User: The target is an ArsR family transcriptional regulator from Bacillota.

Target sequence: MSLTRVFRALADETRRQILQLLQEGDLTAGEIAAHFELSWPTISHHLNVLKQAHLVQDYRKGQHIYYSLNTTVFQEVMSWVMALMAERERKKAGEAGRRGKEKQGGEGGCRRKIRARTMLSPGEA

Starting nanobody, numbered sequentially along the chain: QLQLVESGGGLVQAGGSMRLSCAASRNADFSVMGWHRQAPGKQRELVAKISDRGTYYADSVKGRFTISRDNTKNTVYLQMNSLKVEDTAVYYCAAVLYSNPEIYWGQGTQVTVSS

Predicted starting complex, target first:
């Protein structure tokens, strides 16, 4: 999957409208063209861009060729976004856990050997 | 193999009428049929289309042009009324099958509207 190609394909409003139409059911190229006021070569170009980005796929059912959403690509984009946000949450949780651990360990009684990290945080803080 | 055969076209005075016809060379299951036109120096543009969803017309021809097709859905017609000089173009019949994403084109017919 090429994220650049996917985002470039999603940037065009007509291509997003084609995807919304296909969300409701699979359609042939002519049925898609029937929904839009654009020239058919323009629609054919948009379908090609969507197919090259792997956002749609075609398949044969009987004597018809249908276009359908490739939901796997959409899930891959969502996973990339969620992985980015999960990394941020791990960093926040790790800092909170480390701060809590330091507080537990650092605040007990008097210690012979105190690192001036230093200073603390509560040390360290 | 599958061919779209256009007829009609020619020269007409502004304000006049003309009817274009387009027939498939064999029976086919078209998902959409219609007409595009290309004026000199311009890109090919959609004029009218007909499908099971209904009809569509470009704003520049609404109320003047009527698209229709026969009972077999293998012949499509474009009735052009109140023709203007700016309607001068090569008119192309076009169709798309349910079985093939390719656009089938006729050879084009010249429509010339003289003032």
């Amino acid at each position: 999957m090429s994220l650049t190609r996917v985002f470039r394909a999603l940037a065009d409003e007509t291509r997003r409208q084609i995807l919304q139409l296909l969300q409701e059911g699979d359609l042939t190229a002519g049925e898609i063209a029937a929904h839009f006021e654009l020239s058919w070569p323009t629609i054919s170009h948009h379908l090609n861009v969507l197919k090259q980005a792997h956002l749609v796929q075609d398949y044969r059912k009987g004597q018809h060729i249908y276009y359908s959403l490739n939901t796997t690509v959409f899930q891959e984009v969502m996973s990339w976004v969620m992985a980015l946000m999960a990394e941020r949450e791990r960093k926040k949780a790790g800092e909170a856990g480390r701060r809590g651990k330091e507080k537990q360990g650092g605040e007990g009684g008097c210690r012979r050997k105190i690192r001036a990290r230093t200073m603390l945080s509560p040390g360290e803080a | 193999q599958l061919q779209l055969v256009e007829s009609g076209g020619g020269l007409v005075q502004a304000g006049g009428s003309m009817r274009l016809s387009c027939a498939a060379s064999r029976n086919a299951d078209f998902s959409v049929m219609g007409w595009h036109r290309q004026a000199p120096g311009k890109q090919r543009e959609l004029v009218a289309k007909i499908s099971d969803r209904g009809t569509y017309y470009a704003d520049s021809v609404k109320g003047r042009f009527t698209i229709s097709r026969d009972n077999t859905k293998n012949t499509v017609y474009l009735q052009m009324n109140s023709l203007k000089v700016e309607d001068t173009a090569v008119y192309y019949c076009a169709a798309v099958l349910y079985s093939n994403p390719e656009i089938y084109w006729g050879q084009g017919t010249q429509v010339t509207v003289s003032s």

Advisor: Everything said here about structures and binding comes from computed predictions, not measurements.

User: What does R53L, in the binder's CDR2, do?

Advisor: It ranks better and becomes the working design. R53 lies against the target's A34 and H35 and hydrogen-bonds to H35. Leucine gives up that bond but touches both residues, which suggests that nonpolar contact serves this spot better than a long, charged side chain.

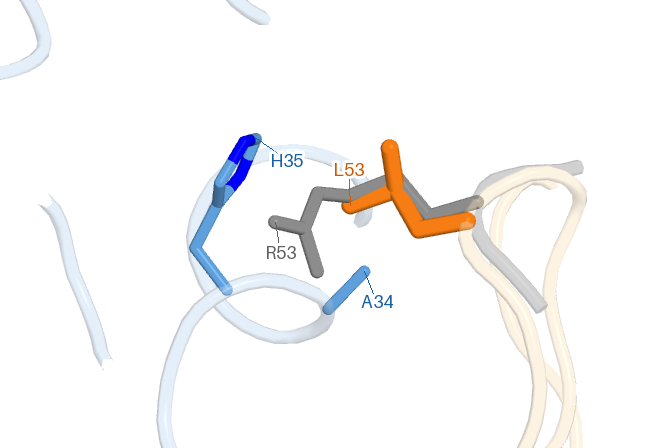
R53L beside target A34 and H35, with the old side chain gray, the new one orange and target residues blue. These views use one predicted model apiece and draw its polar contacts as dashes; only those that persist from model to model count as bonds in the text.

User: What about S99F in CDR3?

Advisor: The model finds this variant far less likely to bind. S99 only grazes target R60, Q63, H64 and I65, and with phenylalanine no reliable binding arrangement emerges. There may be too little room for a ring.

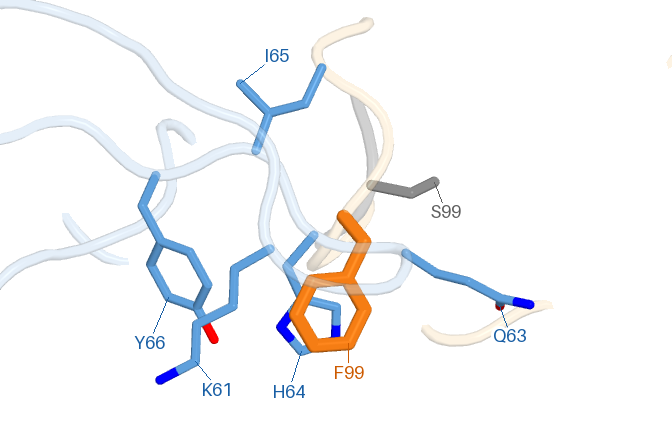
S99F overlaid on the earlier design's pose, near target K61, Q63, H64, I65 and Y66.

User: And Y57P in CDR2?

Advisor: It ranks far worse, and the binder cannot be placed with confidence. Y57 has no consistent contact with the target, so contacts don't explain this. Proline restricts the backbone and may distort the strand carrying binder Y56, which meets target E37.

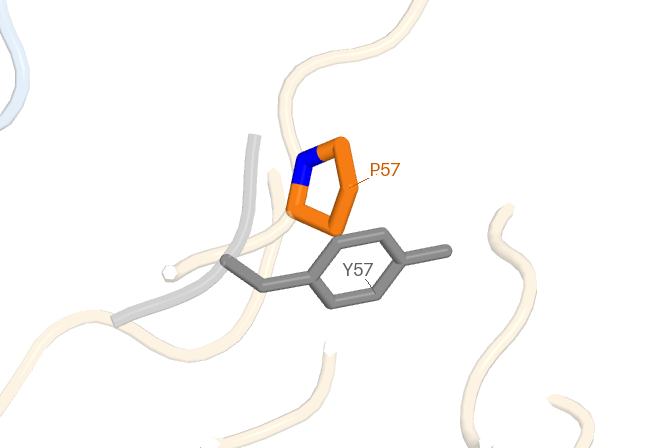
Y57P, with no target residue close enough to draw.

User: How does T55N, also in CDR2, fare?

Advisor: It ranks about the same, so T55 stays. Neither threonine nor asparagine steadily engages the target, which fits a neutral exchange of small polar residues.

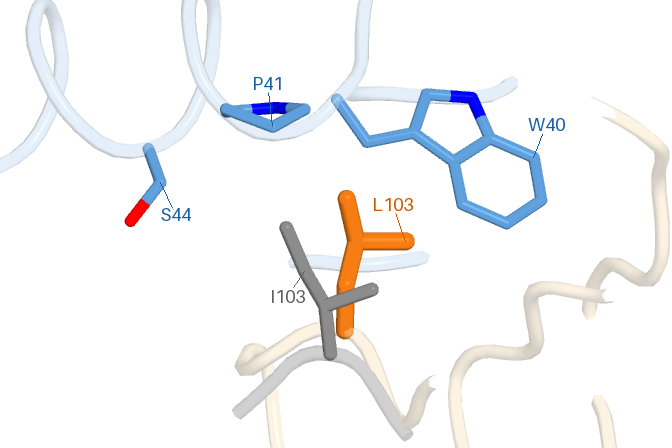
T55N, with no target residue within drawing range.

User: What happens with I103L in CDR3?

Advisor: Binding becomes far less likely, by the model. I103 rests against target W40 and P41, while the leucine variant has no dependable placement. The two side chains differ only in branching, and the contacts don't explain so large a drop.

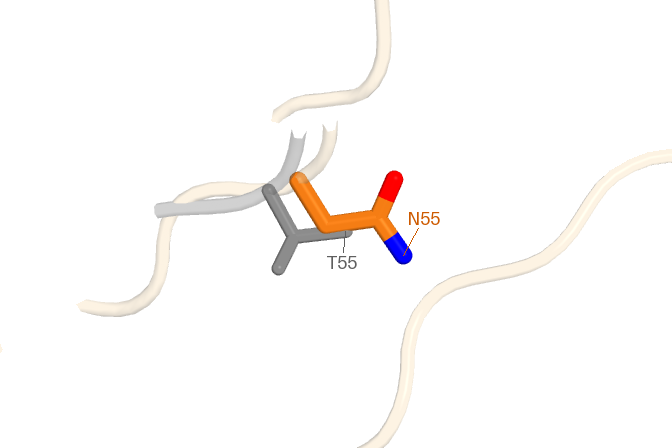
I103L overlaid on the earlier design's pose, near target W40, P41 and S44.

User: And V32W in CDR1?

Advisor: This variant ranks far worse. V32 fits against target G30, A34 and W40, and tryptophan leaves the model without a convincing complex. Its double ring is probably too large for that space.

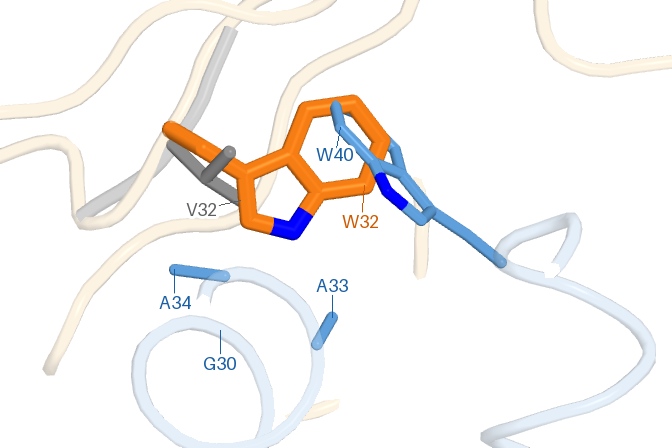
V32W overlaid on the earlier design's pose, near target G30, A33, A34 and W40.

User: What does A94M, at the start of CDR3, do?

Advisor: By the model, it is far less likely to bind. The methyl group of A94 sits against target W40, and with methionine the binder's placement becomes uncertain. The longer chain may take up room that the target's ring needs.

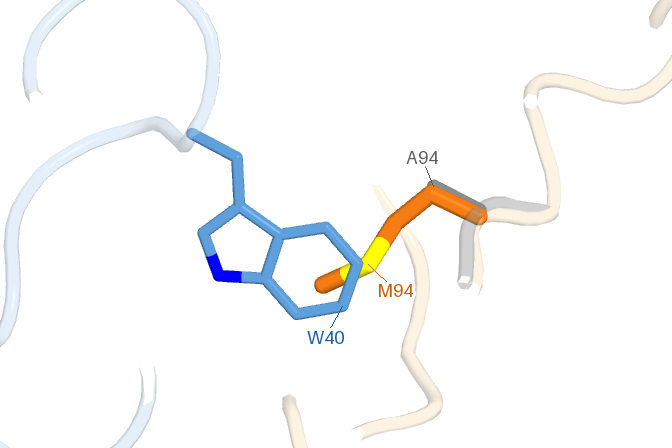
A94M overlaid on the earlier design's pose, near target W40.

User: How about V32L?

Advisor: It ranks far better and joins R53L in the working design. Leucine keeps valine's contacts with target G30, A34 and W40 and also reaches A33. One extra carbon seems to fill the nonpolar space between that helix and W40 without crowding it.

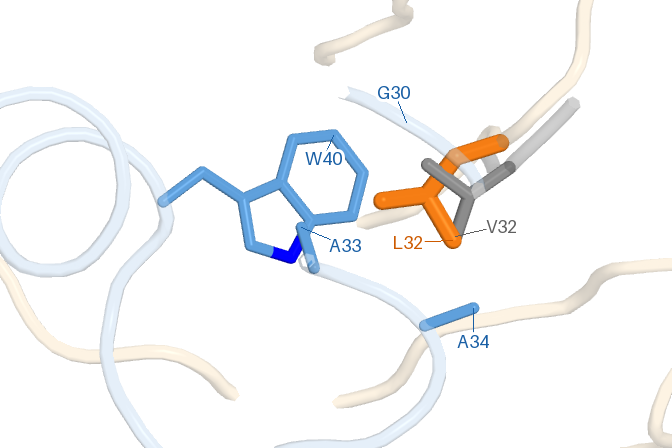
V32L with target G30, A33, A34 and W40.

User: What about D29T in CDR1?

Advisor: That ranks worse. D29 brushes target H64, whereas threonine makes no lasting contact. The negative charge or an effect on loop shape might matter, but such a faint contact explains little.

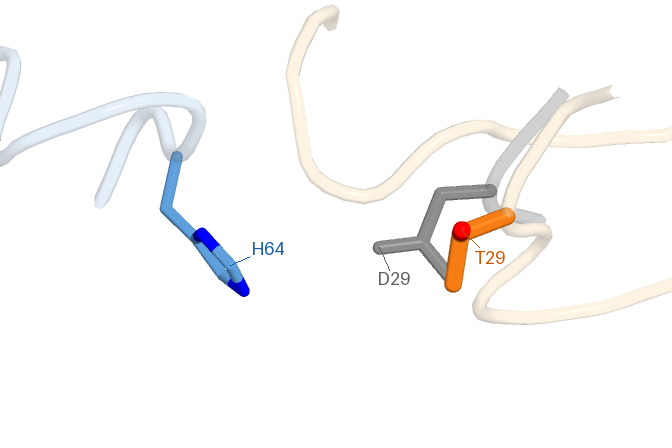
D29T with target H64.

User: And V96F in CDR3?

Advisor: The model rates it more likely to bind, and the working design takes it on. Valine touches target G30 and W40, and phenylalanine adds A29 and A33. Elsewhere, binder P101 gains contact with target I65. The ring appears to cover more of the nonpolar patch that binder L32 also uses.

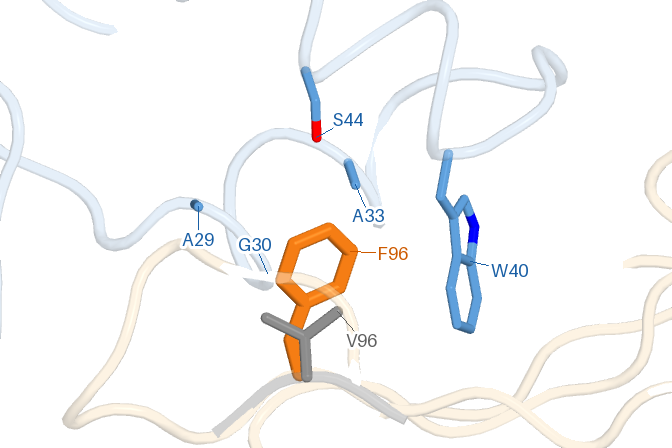
V96F with target A29, G30, A33, W40 and S44.

User: What does I103F do?

Advisor: The ranking is essentially unchanged, and I103 stays. Phenylalanine meets target W40 and P41 just as isoleucine does, gaining no new partner. Since a ring is tolerated here, bulk alone is unlikely to explain the leucine result, though that mutation is made on an earlier working design.

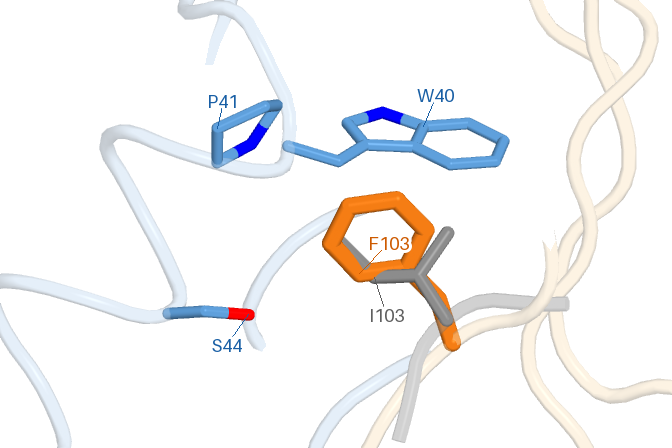
I103F with target W40, P41 and S44.

User: How does L32E fare?

Advisor: It ranks far worse. In place of leucine's fit against target G30, A33, A34 and W40, there is no trustworthy predicted complex. Glutamate would probably bury a charge where nothing can balance it.

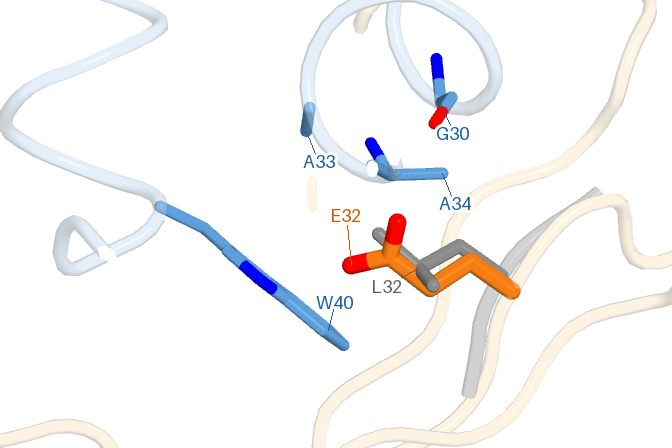
L32E overlaid on the earlier design's pose, near target G30, A33, A34 and W40.

User: And L32Y?

Advisor: This variant is far less likely to bind, according to the model, which cannot settle on a placement. Tyrosine presumably overfills leucine's space beside target A33, A34 and W40. Together with V32W, this argues against large aromatic side chains here.

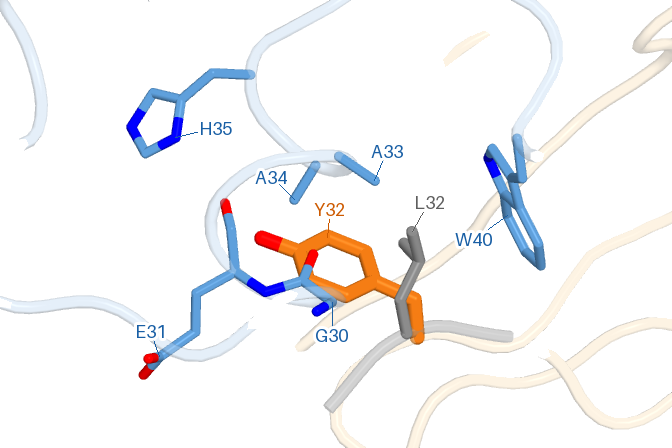
L32Y overlaid on the earlier design's pose, near target G30, E31, A33, A34, H35 and W40.

User: What happens with P101N in CDR3?

Advisor: It ranks worse. Proline lies against target I65 and Y67. Asparagine keeps both contacts, adds target A29, and hydrogen-bonds to target D58 and Y67, so the contacts alone don't account for the decline. Perhaps the new bonds fail to repay the cost of shedding water and losing proline's rigidity.

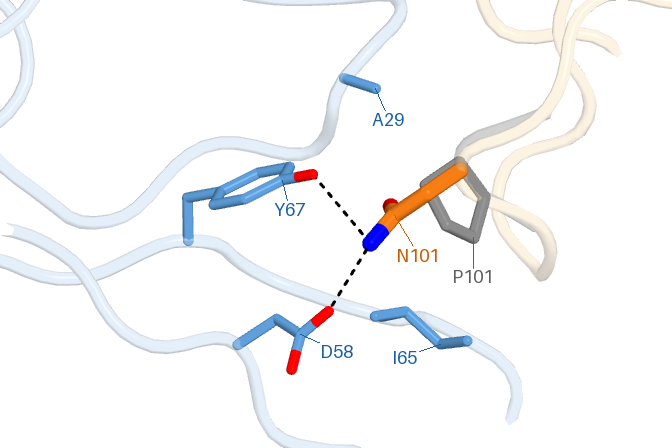
P101N with target A29, D58, I65 and Y67.

User: What about F96T?

Advisor: The model makes binding far less likely. Phenylalanine spans target A29, G30, A33 and W40, but threonine reaches only W40, and binder L46 also loses contact with target L38. A short, polar side chain probably leaves much of the patch uncovered.

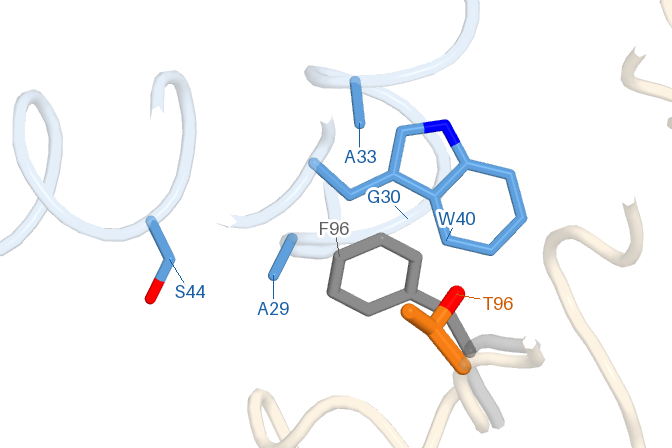
F96T with target A29, G30, A33, W40 and S44.

User: How does L32I compare?

Advisor: It ranks about level with the working design, which keeps L32. Isoleucine retains target G30, A34 and W40 but misses A33, and binder L46 loses touch with target W40. Leucine's advantage over valine may therefore owe more to nonpolar volume than to the A33 contact itself.

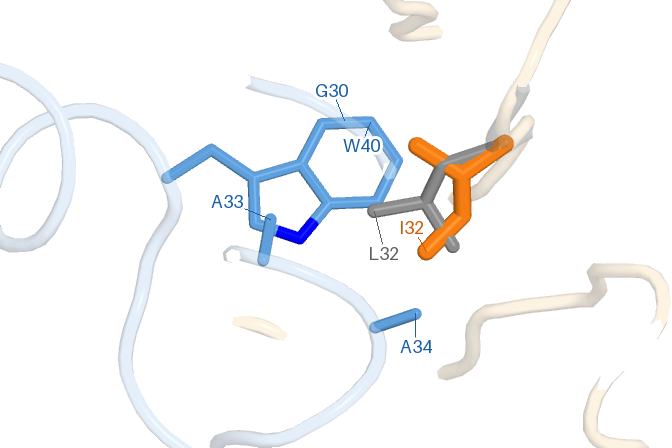
L32I with target G30, A33, A34 and W40.

User: And A94I?

Advisor: That ranks far worse. Alanine fits against target W40, whereas isoleucine yields no reliable complex. With both a branched side chain and flexible methionine faring badly, lack of room is the likely cause.

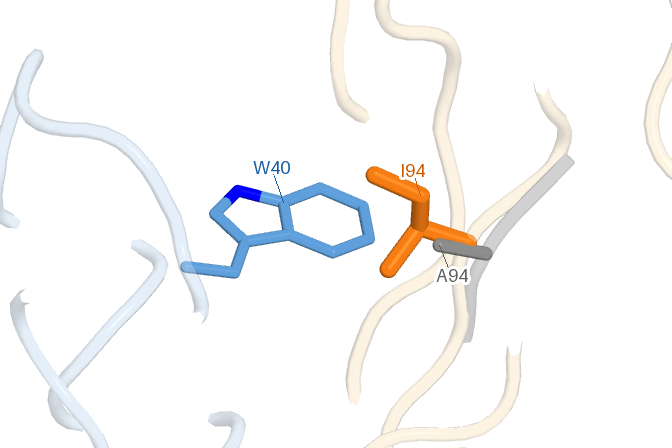
A94I overlaid on the earlier design's pose, near target W40.

User: What does F96L do?

Advisor: It is less likely to bind, by the model. Leucine holds on to target G30 and W40 but loses A29 and A33, leaving the same partners as valine. Nonpolar character seems to do only part of the job, with the ring's reach supplying the rest.

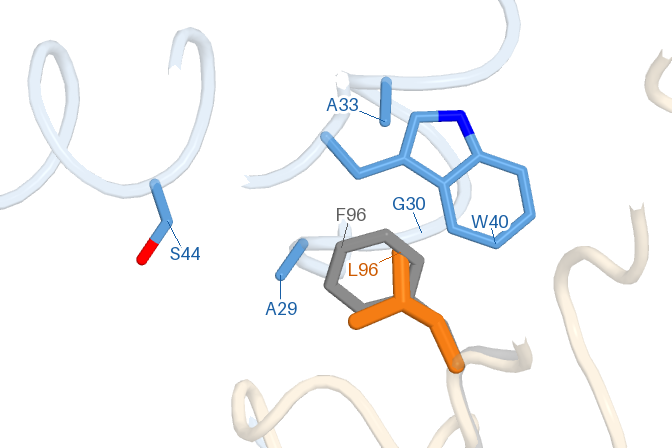
F96L with target A29, G30, A33, W40 and S44.

User: And M33L in the binder's CDR1?

Advisor: The ranking hardly moves, so M33 stays. Both methionine and leucine only skim target W40, so the mutation probably changes little at the interface.

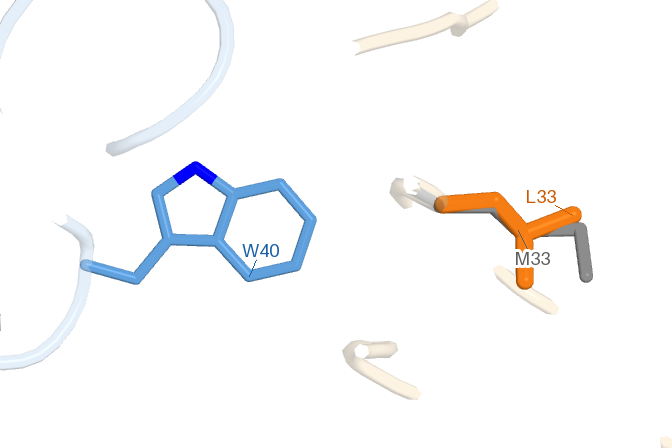
M33L with target W40.

User: Which design ranks best overall?

Advisor: The one carrying R53L, V32L and V96F. It ranks far better than the starting nanobody, and its interface is predicted with confidence.

Its sequence is: QLQLVESGGGLVQAGGSMRLSCAASRNADFSLMGWHRQAPGKQRELVAKISDLGTYYADSVKGRFTISRDNTKNTVYLQMNSLKVEDTAVYYCAAFLYSNPEIYWGQGTQVTVSS

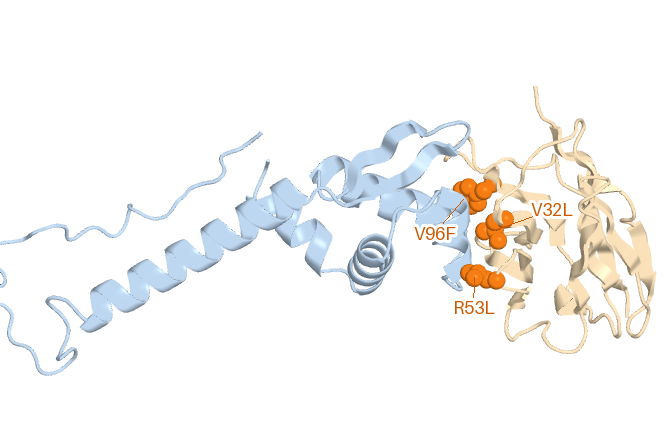
The whole final complex, with the target pale blue, the binder pale orange and the side chains changed by R53L, V32L and V96F as orange spheres.

User: What does this target want from a binder?

Advisor: The predictions favor a closely fitted nonpolar surface around target W40 and the helix bearing A29, G30, A33 and A34. On the binder, that means leucine or isoleucine at 32, phenylalanine at 96 and a small alanine at 94. Around that core, they favor leucine at 53 against target A34 and H35, proline at 101 against target I65 and Y67, and isoleucine or phenylalanine at 103 against target W40 and P41.

The modelled interface also uses hydrogen bonds to the target's backbone: binder H36 to target W40, binder K49 to target A33, A34 and F36, and the backbone of binder Y98 to target I65. Binder S31, L46, Y56 and W105 add packing. No variant tests these positions, so their best side chains remain unknown.

The predictions disfavor a negative charge or a large ring at binder position 32, bulk at 94 or 99, smaller side chains at 96, leucine at 103, proline at 57 and threonine at 29. At 53 and 101, they prefer a nonpolar side chain even to one that makes hydrogen bonds.